The target is a bacterial YCII-related domain-containing protein.

Target sequence: MQYLVIAYDNDGALERRLESREAHIEGARKLMSEGKIIDAGALIEDDMMVGSTLFVDFENDEEIDEWLLNEPYVKNNVWNMDEFQMVPVKLLPKN

Starting minibinder sequence: SRRRERAELQARYRAEFREKLRAAGFDPDALSEKEQNRLRYMRRIIREGKRKLSGFPPEVLELARAVVAALKASGNDNDDDRRAR

The predicted pose of the binder on its target:
Amino acid sequence: MQYLVIAYDNDGALERRLESREAHIEGARKLMSEGKIIDAGALIEDDMMVGSTLFVDFENDEEIDEWLLNEPYVKNNVWNMDEFQMVPVKLLPKN
Amino acid sequence: SRRRERAELQARYRAEFREKLRAAGFDPDALSEKEQNRLRYMRRIIREGKRKLSGFPPEVLELARAVVAALKASGNDNDDDRRAR
Repeated sequence: MQYLVIAYDNDGALERRLESREAHIEGARKLMSEGKIIDAGALIEDDMMVGSTLFVDFENDEEIDEWLLNEPYVKNNVWNMDEFQMVPVKLLPKN
Repeated sequence: SRRRERAELQARYRAEFREKLRAAGFDPDALSEKEQNRLRYMRRIIREGKRKLSGFPPEVLELARAVVAALKASGNDNDDDRRAR
């Protein structure tokens, strides 16, 4: 199933985000090669990174939990998980 | 600003959850900030009942379910408005 993910950072987490970024990108590129991450980016407010957004495609709920257990922004307390949103979506196919 | 408003809501929600934990007989200071952040997430998923948490280690899931049950029993398992956005 495809989801829109919206994940704002914890207050004061920008330094942790920057320190975790290389690991996050490495994991995201692996999942992109597997078709599990379709696209990803930073949420921006006033030219500052304040979170992440992703379009993902997981086969089942177990894959979601496995993703979050291994995600550096979750492991390093960058994302505020209280406000973590996964909204089911149907993306337009790219030609 | 949106960032200041979000930070204030985050701080309020964290403080409210710590109070709920204490009222239910848990010591929030025995949990790291990361563990509390994960617990609040898992509680929301359990309460919503829309998907399974089958990928977490059994002991992590067991703790989350025990906390949710204790909060219900103590009358502190209230909804928060921050999910209404």

All structures and binding effects described here are computed predictions, not measurements.

I need a binder at least as good as the reference, meaning the best design so far, initially the starting sequence. In binder helix 2, Arg40 lies against target Asp82 and forms a salt bridge with it. Does the Arg40Gly variant clear that bar?

Prediction: Yes, it roughly matches the reference, which stays in place. Glycine hardly reaches Asp82, and binder Arg44 loses its hydrogen bond to that residue's backbone. The salt bridge appears dispensable.

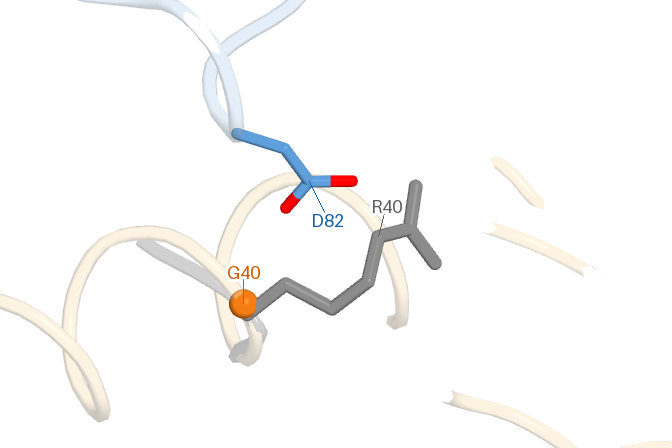
Arg40Gly beside target Asp82, with the old side chain in gray, the new one in orange and target residues in blue. Throughout, dashed lines are the polar contacts of just the one model drawn; some don't hold up in repeat predictions, and the text doesn't count them.

Binder Lys34, in helix 2, rests against target Lys75 and hydrogen-bonds to its backbone. Is the Lys34Asp variant worth synthesizing if my goal is tighter binding?

Prediction: Probably not; modelled binding looks unchanged. Aspartate only grazes target Lys75 and Asn77, and binder Arg3, Gln10 and Asn37 shed some contacts. The lysine seems to contribute little, but it stays.

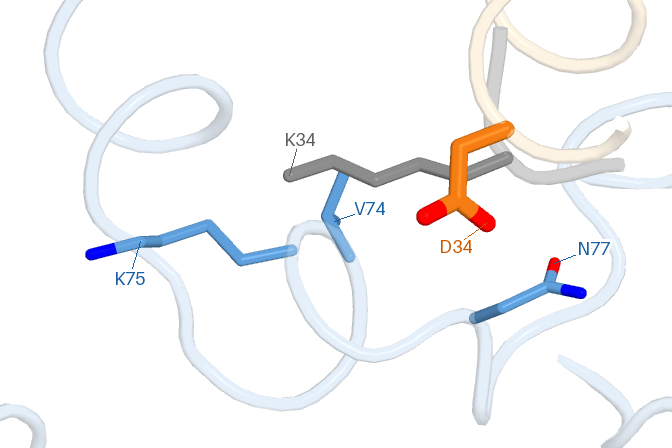
Lys34Asp with target Val74, Lys75 and Asn77.

Is Arg40His, which puts a shorter, ring-shaped side chain in place of the binder's salt bridge to target Asp82, expected to be affinity-enhancing or affinity-reducing?

Prediction: Expected to be reducing. Histidine touches Asp82 without a salt bridge. Elsewhere, binder Tyr13 gains a hydrogen bond to Asp82, while binder Gln10 loses packing and Lys34 its hydrogen bond. Since glycine is tolerated here, an awkward fit of the ring is a likelier cause than the missing charge.

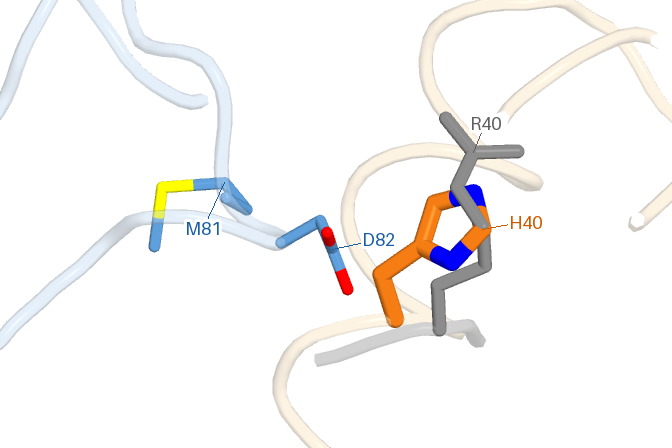
Arg40His with target Met81 and Asp82.

Lys52 sits in the binder loop after helix 2, where its backbone hydrogen-bonds to target Asp61. In your opinion, does Lys52Phe push affinity up or down?

Prediction: Down, by a large computed margin, and the variant cannot be placed reliably on the target. A backbone contact alone does not explain this, though a bulky hydrophobic ring might alter the loop's shape.

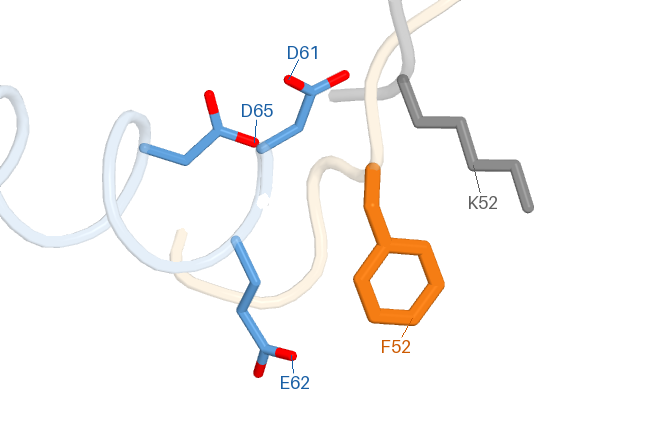
Lys52Phe with target Asp61, Glu62 and Asp65.

Binder Arg40 pairs with target Asp82, while Leu53 in the binder loop only brushes target Asp65. Please excuse the basic question, but what do Arg40Met and Leu53Gly together do to affinity?

Prediction: They are expected to reduce it sharply, and no trustworthy bound structure emerges. Glycine may make the loop too flexible, but its effect cannot be separated from that of the methionine.

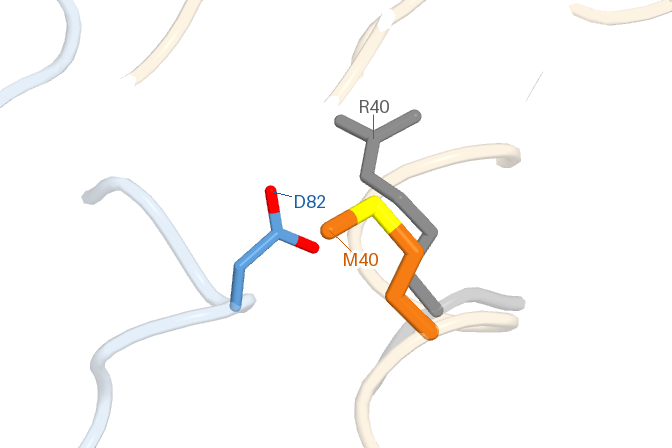
Arg40Met near target Asp82, with the variant laid onto the earlier design's pose.

In binder helix 1, Tyr13 leans on target Asp82. May I ask whether the Tyr13His variant binds less or more avidly than the reference?

Prediction: Far more avidly in the model, and it becomes the reference. His13 hydrogen-bonds to Asp82, and binder Lys34 gains packing against target Asn77. The compact imidazole ring probably puts a hydrogen-bond donor at a comfortable distance from the carboxylate.

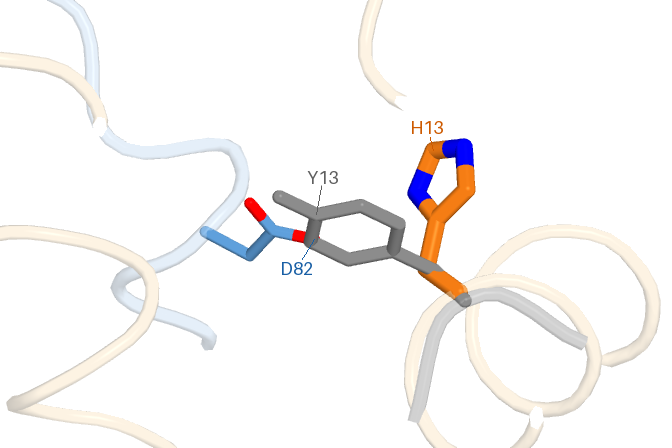
Tyr13His beside target Asp82.

Phe56 in the binder loop lies against target Asp65 and Leu69, whereas binder Arg82, in helix 4, has no lasting contact with the target. If I need to at least equal the reference, does Phe56Leu with Arg82His clear the bar?

Prediction: No, its predicted binding falls far short, and its position on the target is uncertain. Losing the broad aromatic surface over Leu69 is a plausible cause, although neither mutation is tested alone.

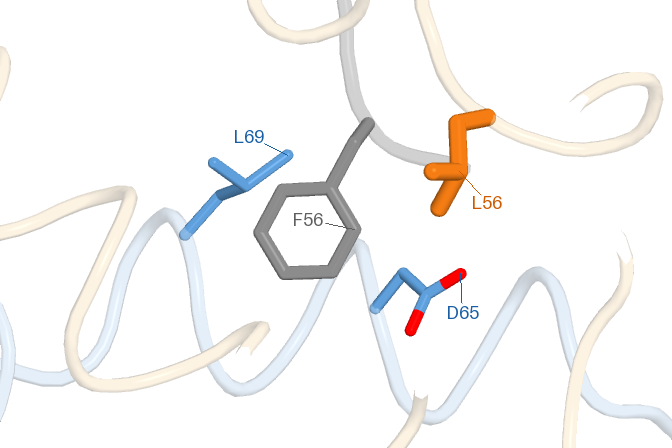
Phe56Leu with target Asp65 and Leu69, the variant superimposed on the earlier design's pose.

In binder helix 1, Arg3 rests on target Glu45 and Val50, while Arg6 touches target Tyr8 and forms a salt bridge with Glu45. Is a variant with Arg3Tyr and Arg6Lys worth synthesizing for tighter binding?

Prediction: No, it is expected to bind much worse. Tyr3 merely skims target Asp11 and Gly12, as Lys6 does target Tyr8 and Glu83. Binder Arg2 takes over the salt bridge to Glu45, but binder Gln10 loses hydrogen bonds to target Asp9 and Glu83. The original arginines may jointly keep helix 1 seated.

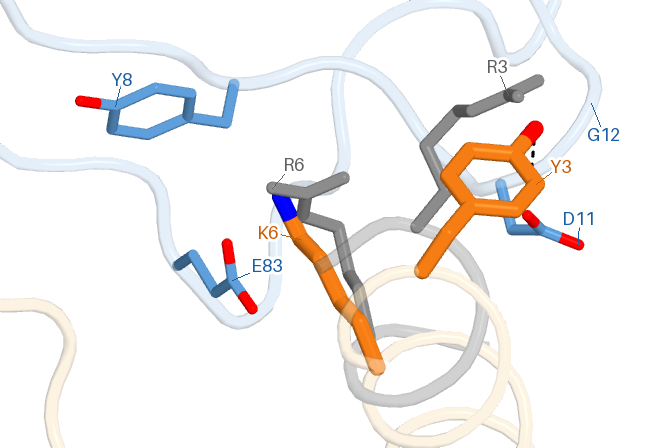
Arg3Tyr and Arg6Lys with target Tyr8, Asp11, Gly12 and Glu83, the old binder laid onto the new pose.

Glu33, in binder helix 2, makes only glancing contact with target Asn77. Should I expect Glu33Pro to enhance or reduce affinity?

Prediction: Expect it to reduce affinity. Proline touches Asn77 just as lightly, but the neighbouring binder Lys34 stops packing against target Lys75. Proline's rigid backbone may shift this stretch of the helix.

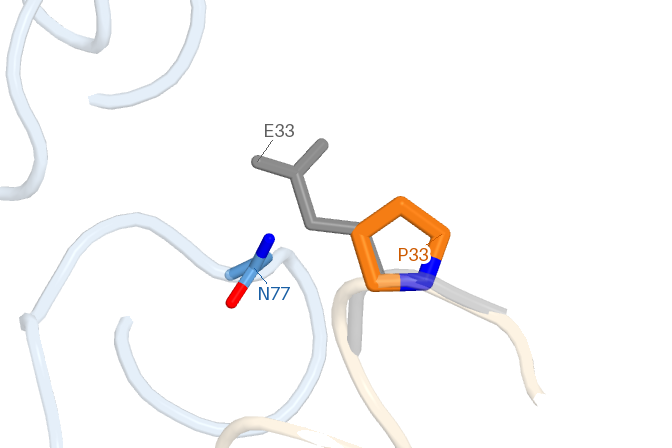
Glu33Pro beside target Asn77.

I'd welcome your opinion on Glu33Asn combined with Phe56Arg. With binder Glu33 grazing target Asn77, and Phe56 covering target Asp65 and Leu69, does the pair push affinity up or down?

Prediction: Steeply down, as computed, with no dependable arrangement of the complex. Arginine might seem a good partner for Asp65, but it is probably a poor cover for hydrophobic Leu69. The asparagine may also contribute.

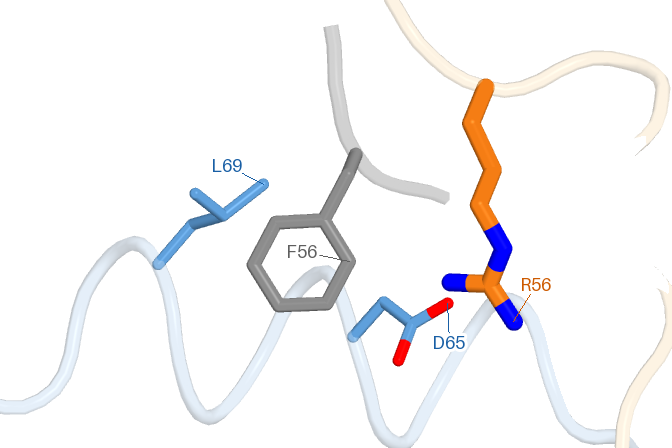
Phe56Arg with target Asp65 and Leu69, the variant laid onto the earlier design's pose.

Asn37, in binder helix 2, hydrogen-bonds to target Asn77 and to the backbone of target Trp79 and Met81, and also nestles against Met81. What happens to affinity when Asn37Lys is combined with Phe56Met, which replaces the binder's ring over target Asp65 and Leu69?

Prediction: Modelled affinity drops greatly, and the binder finds no convincing placement. Lysine cannot both donate and accept hydrogen bonds as an amide does, and methionine lacks a flat ring. Either change could be responsible.

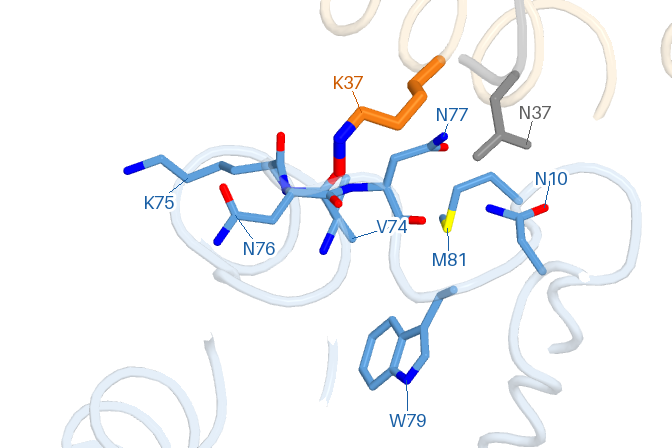
Asn37Lys among target residues including Asn77, Trp79 and Met81.

Gln10, in binder helix 1, hydrogen-bonds to target Glu83 and the backbone of Asp9 and Asp11, and touches target Asn10 and Asn80. Binder loop residue Arg51 lies along target Asp61 and Ile64 and forms a salt bridge with Asp65. Does a variant with Gln10Tyr and Arg51Asn bind less or more avidly than the reference?

Prediction: Much less avidly, by the calculation, and its contacts are too uncertain to read. Tyrosine may crowd a polar site, while the short, neutral asparagine cannot form the salt bridge. Their separate effects are unknown.

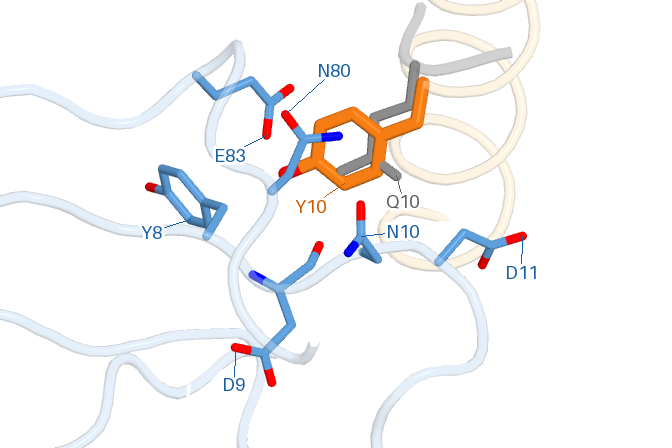
Gln10Tyr near target Asp9, Asn10, Asp11, Asn80 and Glu83, with the variant laid onto the earlier design's pose.

Binder Arg82, in helix 4, has no regular partner on the target. Is the Arg82Ser variant at least as good as the reference?

Prediction: Yes, its computed binding is about equal, though the mutation is not carried forward. Serine likewise makes no lasting contact. This tolerance hints that Phe56Leu caused the earlier loss with Arg82His, without proving it.

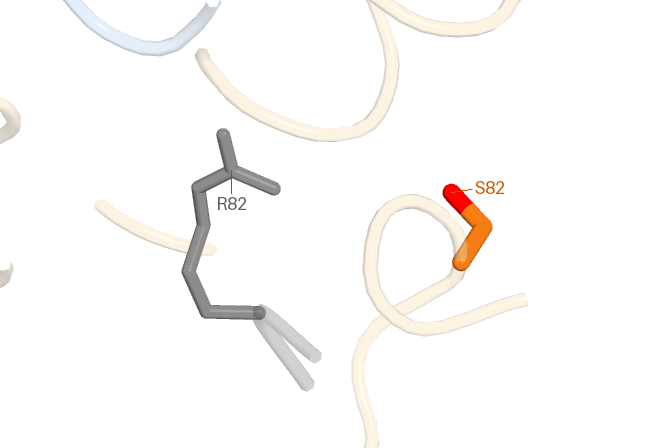
Arg82Ser, with the old binder laid onto the new pose and no target residue close enough to draw.

Tyr41, in binder helix 2, sits against target Leu68, Met81 and Phe84. Would Tyr41Leu be worth making if I want tighter binding?

Prediction: No, it is predicted to bind far worse, with no well-defined bound position. Leucine is hydrophobic, like this patch, but probably lacks the reach and flat face needed to cover it.

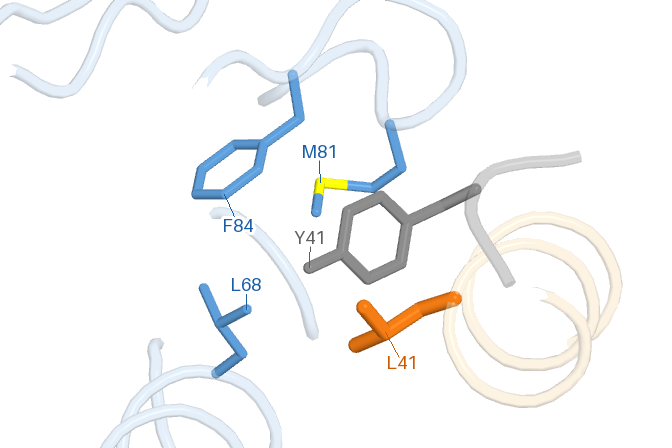
Tyr41Leu with target Leu68, Met81 and Phe84.

Leu71, in binder helix 3, makes no persistent contact with the target. Is Leu71Ile expected to be affinity-enhancing or affinity-reducing?

Prediction: Expected to be enhancing, so Ile71 joins His13 in the reference. Isoleucine has no persistent target contact either, so the interface does not explain the gain. Its different branching might adjust the binder's internal packing.

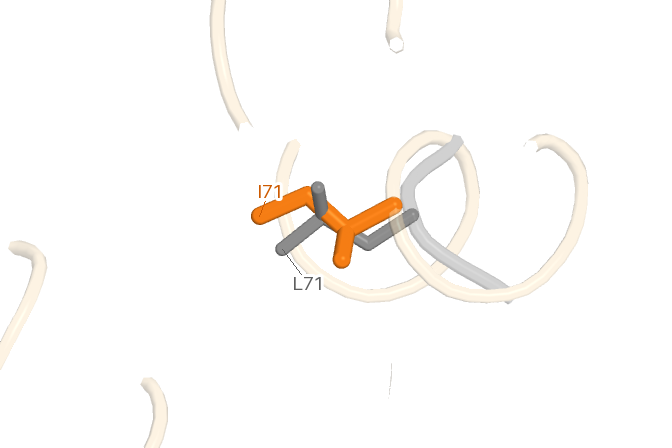
Leu71Ile, with no target residue near enough to be shown.

Binder His13 hydrogen-bonds to target Asp82. With Ile71 now present, would you say that the reversal His13Tyr moves affinity up or down?

Prediction: Down, in the model. Tyrosine lies against target Asp82 and Glu83 and hydrogen-bonds to Glu83 instead. The extra contact apparently does not make up for histidine's fit with Asp82, and His13 stays.

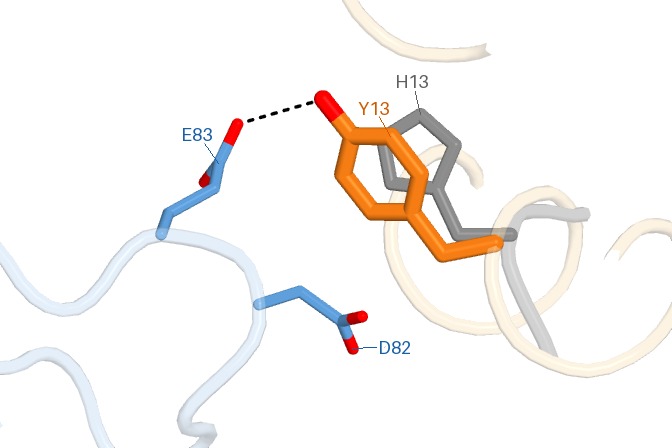
His13Tyr with target Asp82 and Glu83.

Binder Asn37 hydrogen-bonds to target Asn77 and the backbone of Trp79 and Met81. Forgive a simple question, but what does Asn37Asp, which keeps nearly the same shape, do to affinity?

Prediction: It reduces the predicted affinity. Aspartate loses those bonds and only brushes target Asn10, Asn77 and Met81, and new contacts from binder Arg6 and Arg14 do not compensate. The site probably needs the amide's donor group, which a carboxylate lacks.

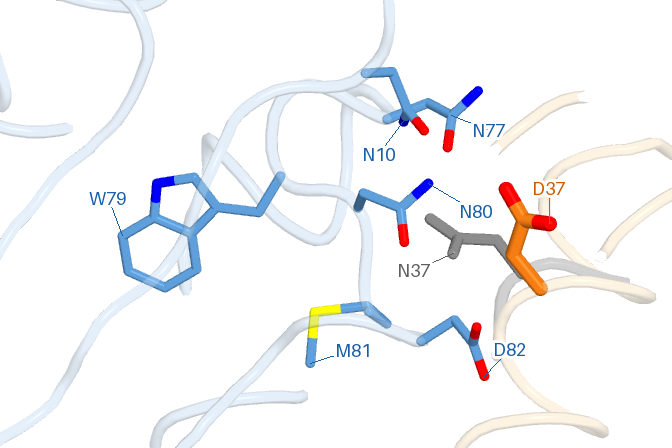
Asn37Asp among target residues including Asn10, Asn77, Trp79 and Met81.

Leu53, in the binder loop, scarcely meets target Asp65. Could you tell me whether the Leu53Thr variant binds less or more avidly than the reference?

Prediction: Less avidly, as modelled. Threonine's contact is just as faint, but the backbone of binder Ser54 loses its hydrogen bond to Asp65. Leucine may help shape the loop, which would also fit the result for the variant containing Leu53Gly.

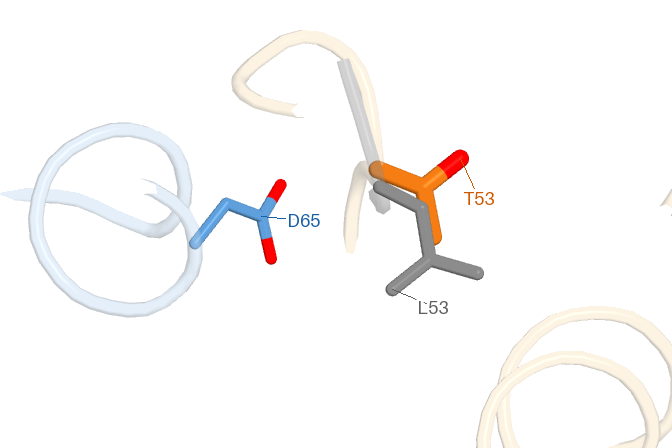
Leu53Thr beside target Asp65.

Leu9, in binder helix 1, just grazes target Glu83, and Arg38, in binder helix 2, has no stable target contact. I need a design no worse than the reference, so does Leu9Arg with Arg38Met clear that bar?

Prediction: Yes, it is predicted to surpass the reference, and both mutations are kept. Arg9 forms a salt bridge with Glu83, and Met38 settles against target Val74 and Met81. Each suits its surroundings, one by opposite charge and the other by hydrophobic packing, but neither can be credited alone.

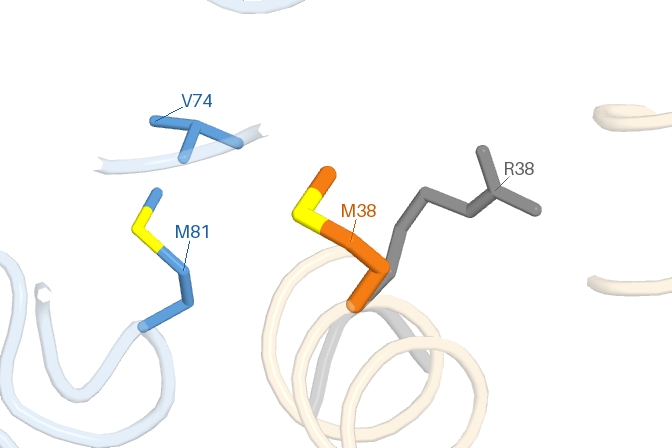
Arg38Met with target Val74 and Met81.

The best design overall carries Leu9Arg, Tyr13His, Arg38Met and Leu71Ile, and is predicted to bind far better than the start.

Final sequence: SRRRERAERQARHRAEFREKLRAAGFDPDALSEKEQNMLRYMRRIIREGKRKLSGFPPEVLELARAVVAAIKASGNDNDDDRRAR

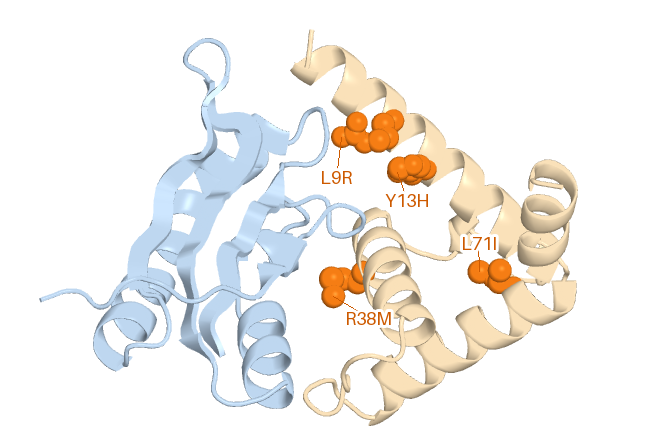
The whole final complex, with the target in pale blue, the binder in pale orange and side chains that differ from the start as orange spheres.

Against this target, the predictions favor positive charges and hydrogen-bond donors along binder helix 1. His13, facing target Asp82, has the clearest support. Binder Arg3 and Arg6 near target Glu45, Arg9 beside target Glu83, and Gln10 against the target backbone also look useful, though each is changed only in a pair.

On binder helix 2, they favor an amide at position 37, a large aromatic ring at 41 over target Leu68, Met81 and Phe84, and possibly a hydrophobic side chain at 38. In the binder loop, which meets target Asp61, Asp65 and Leu69, they favor keeping Lys52 and Leu53, and probably Arg51 and Phe56. Away from the interface, they prefer isoleucine to leucine at binder position 71.

Binder Lys34 and Arg40 each tolerate a substitution, so a visible contact is not always an important one. The predictions disfavor proline at binder position 33, aspartate at 37, histidine at 40 and leucine at 41, and they argue for care with loop side chains, even those that hardly touch the target.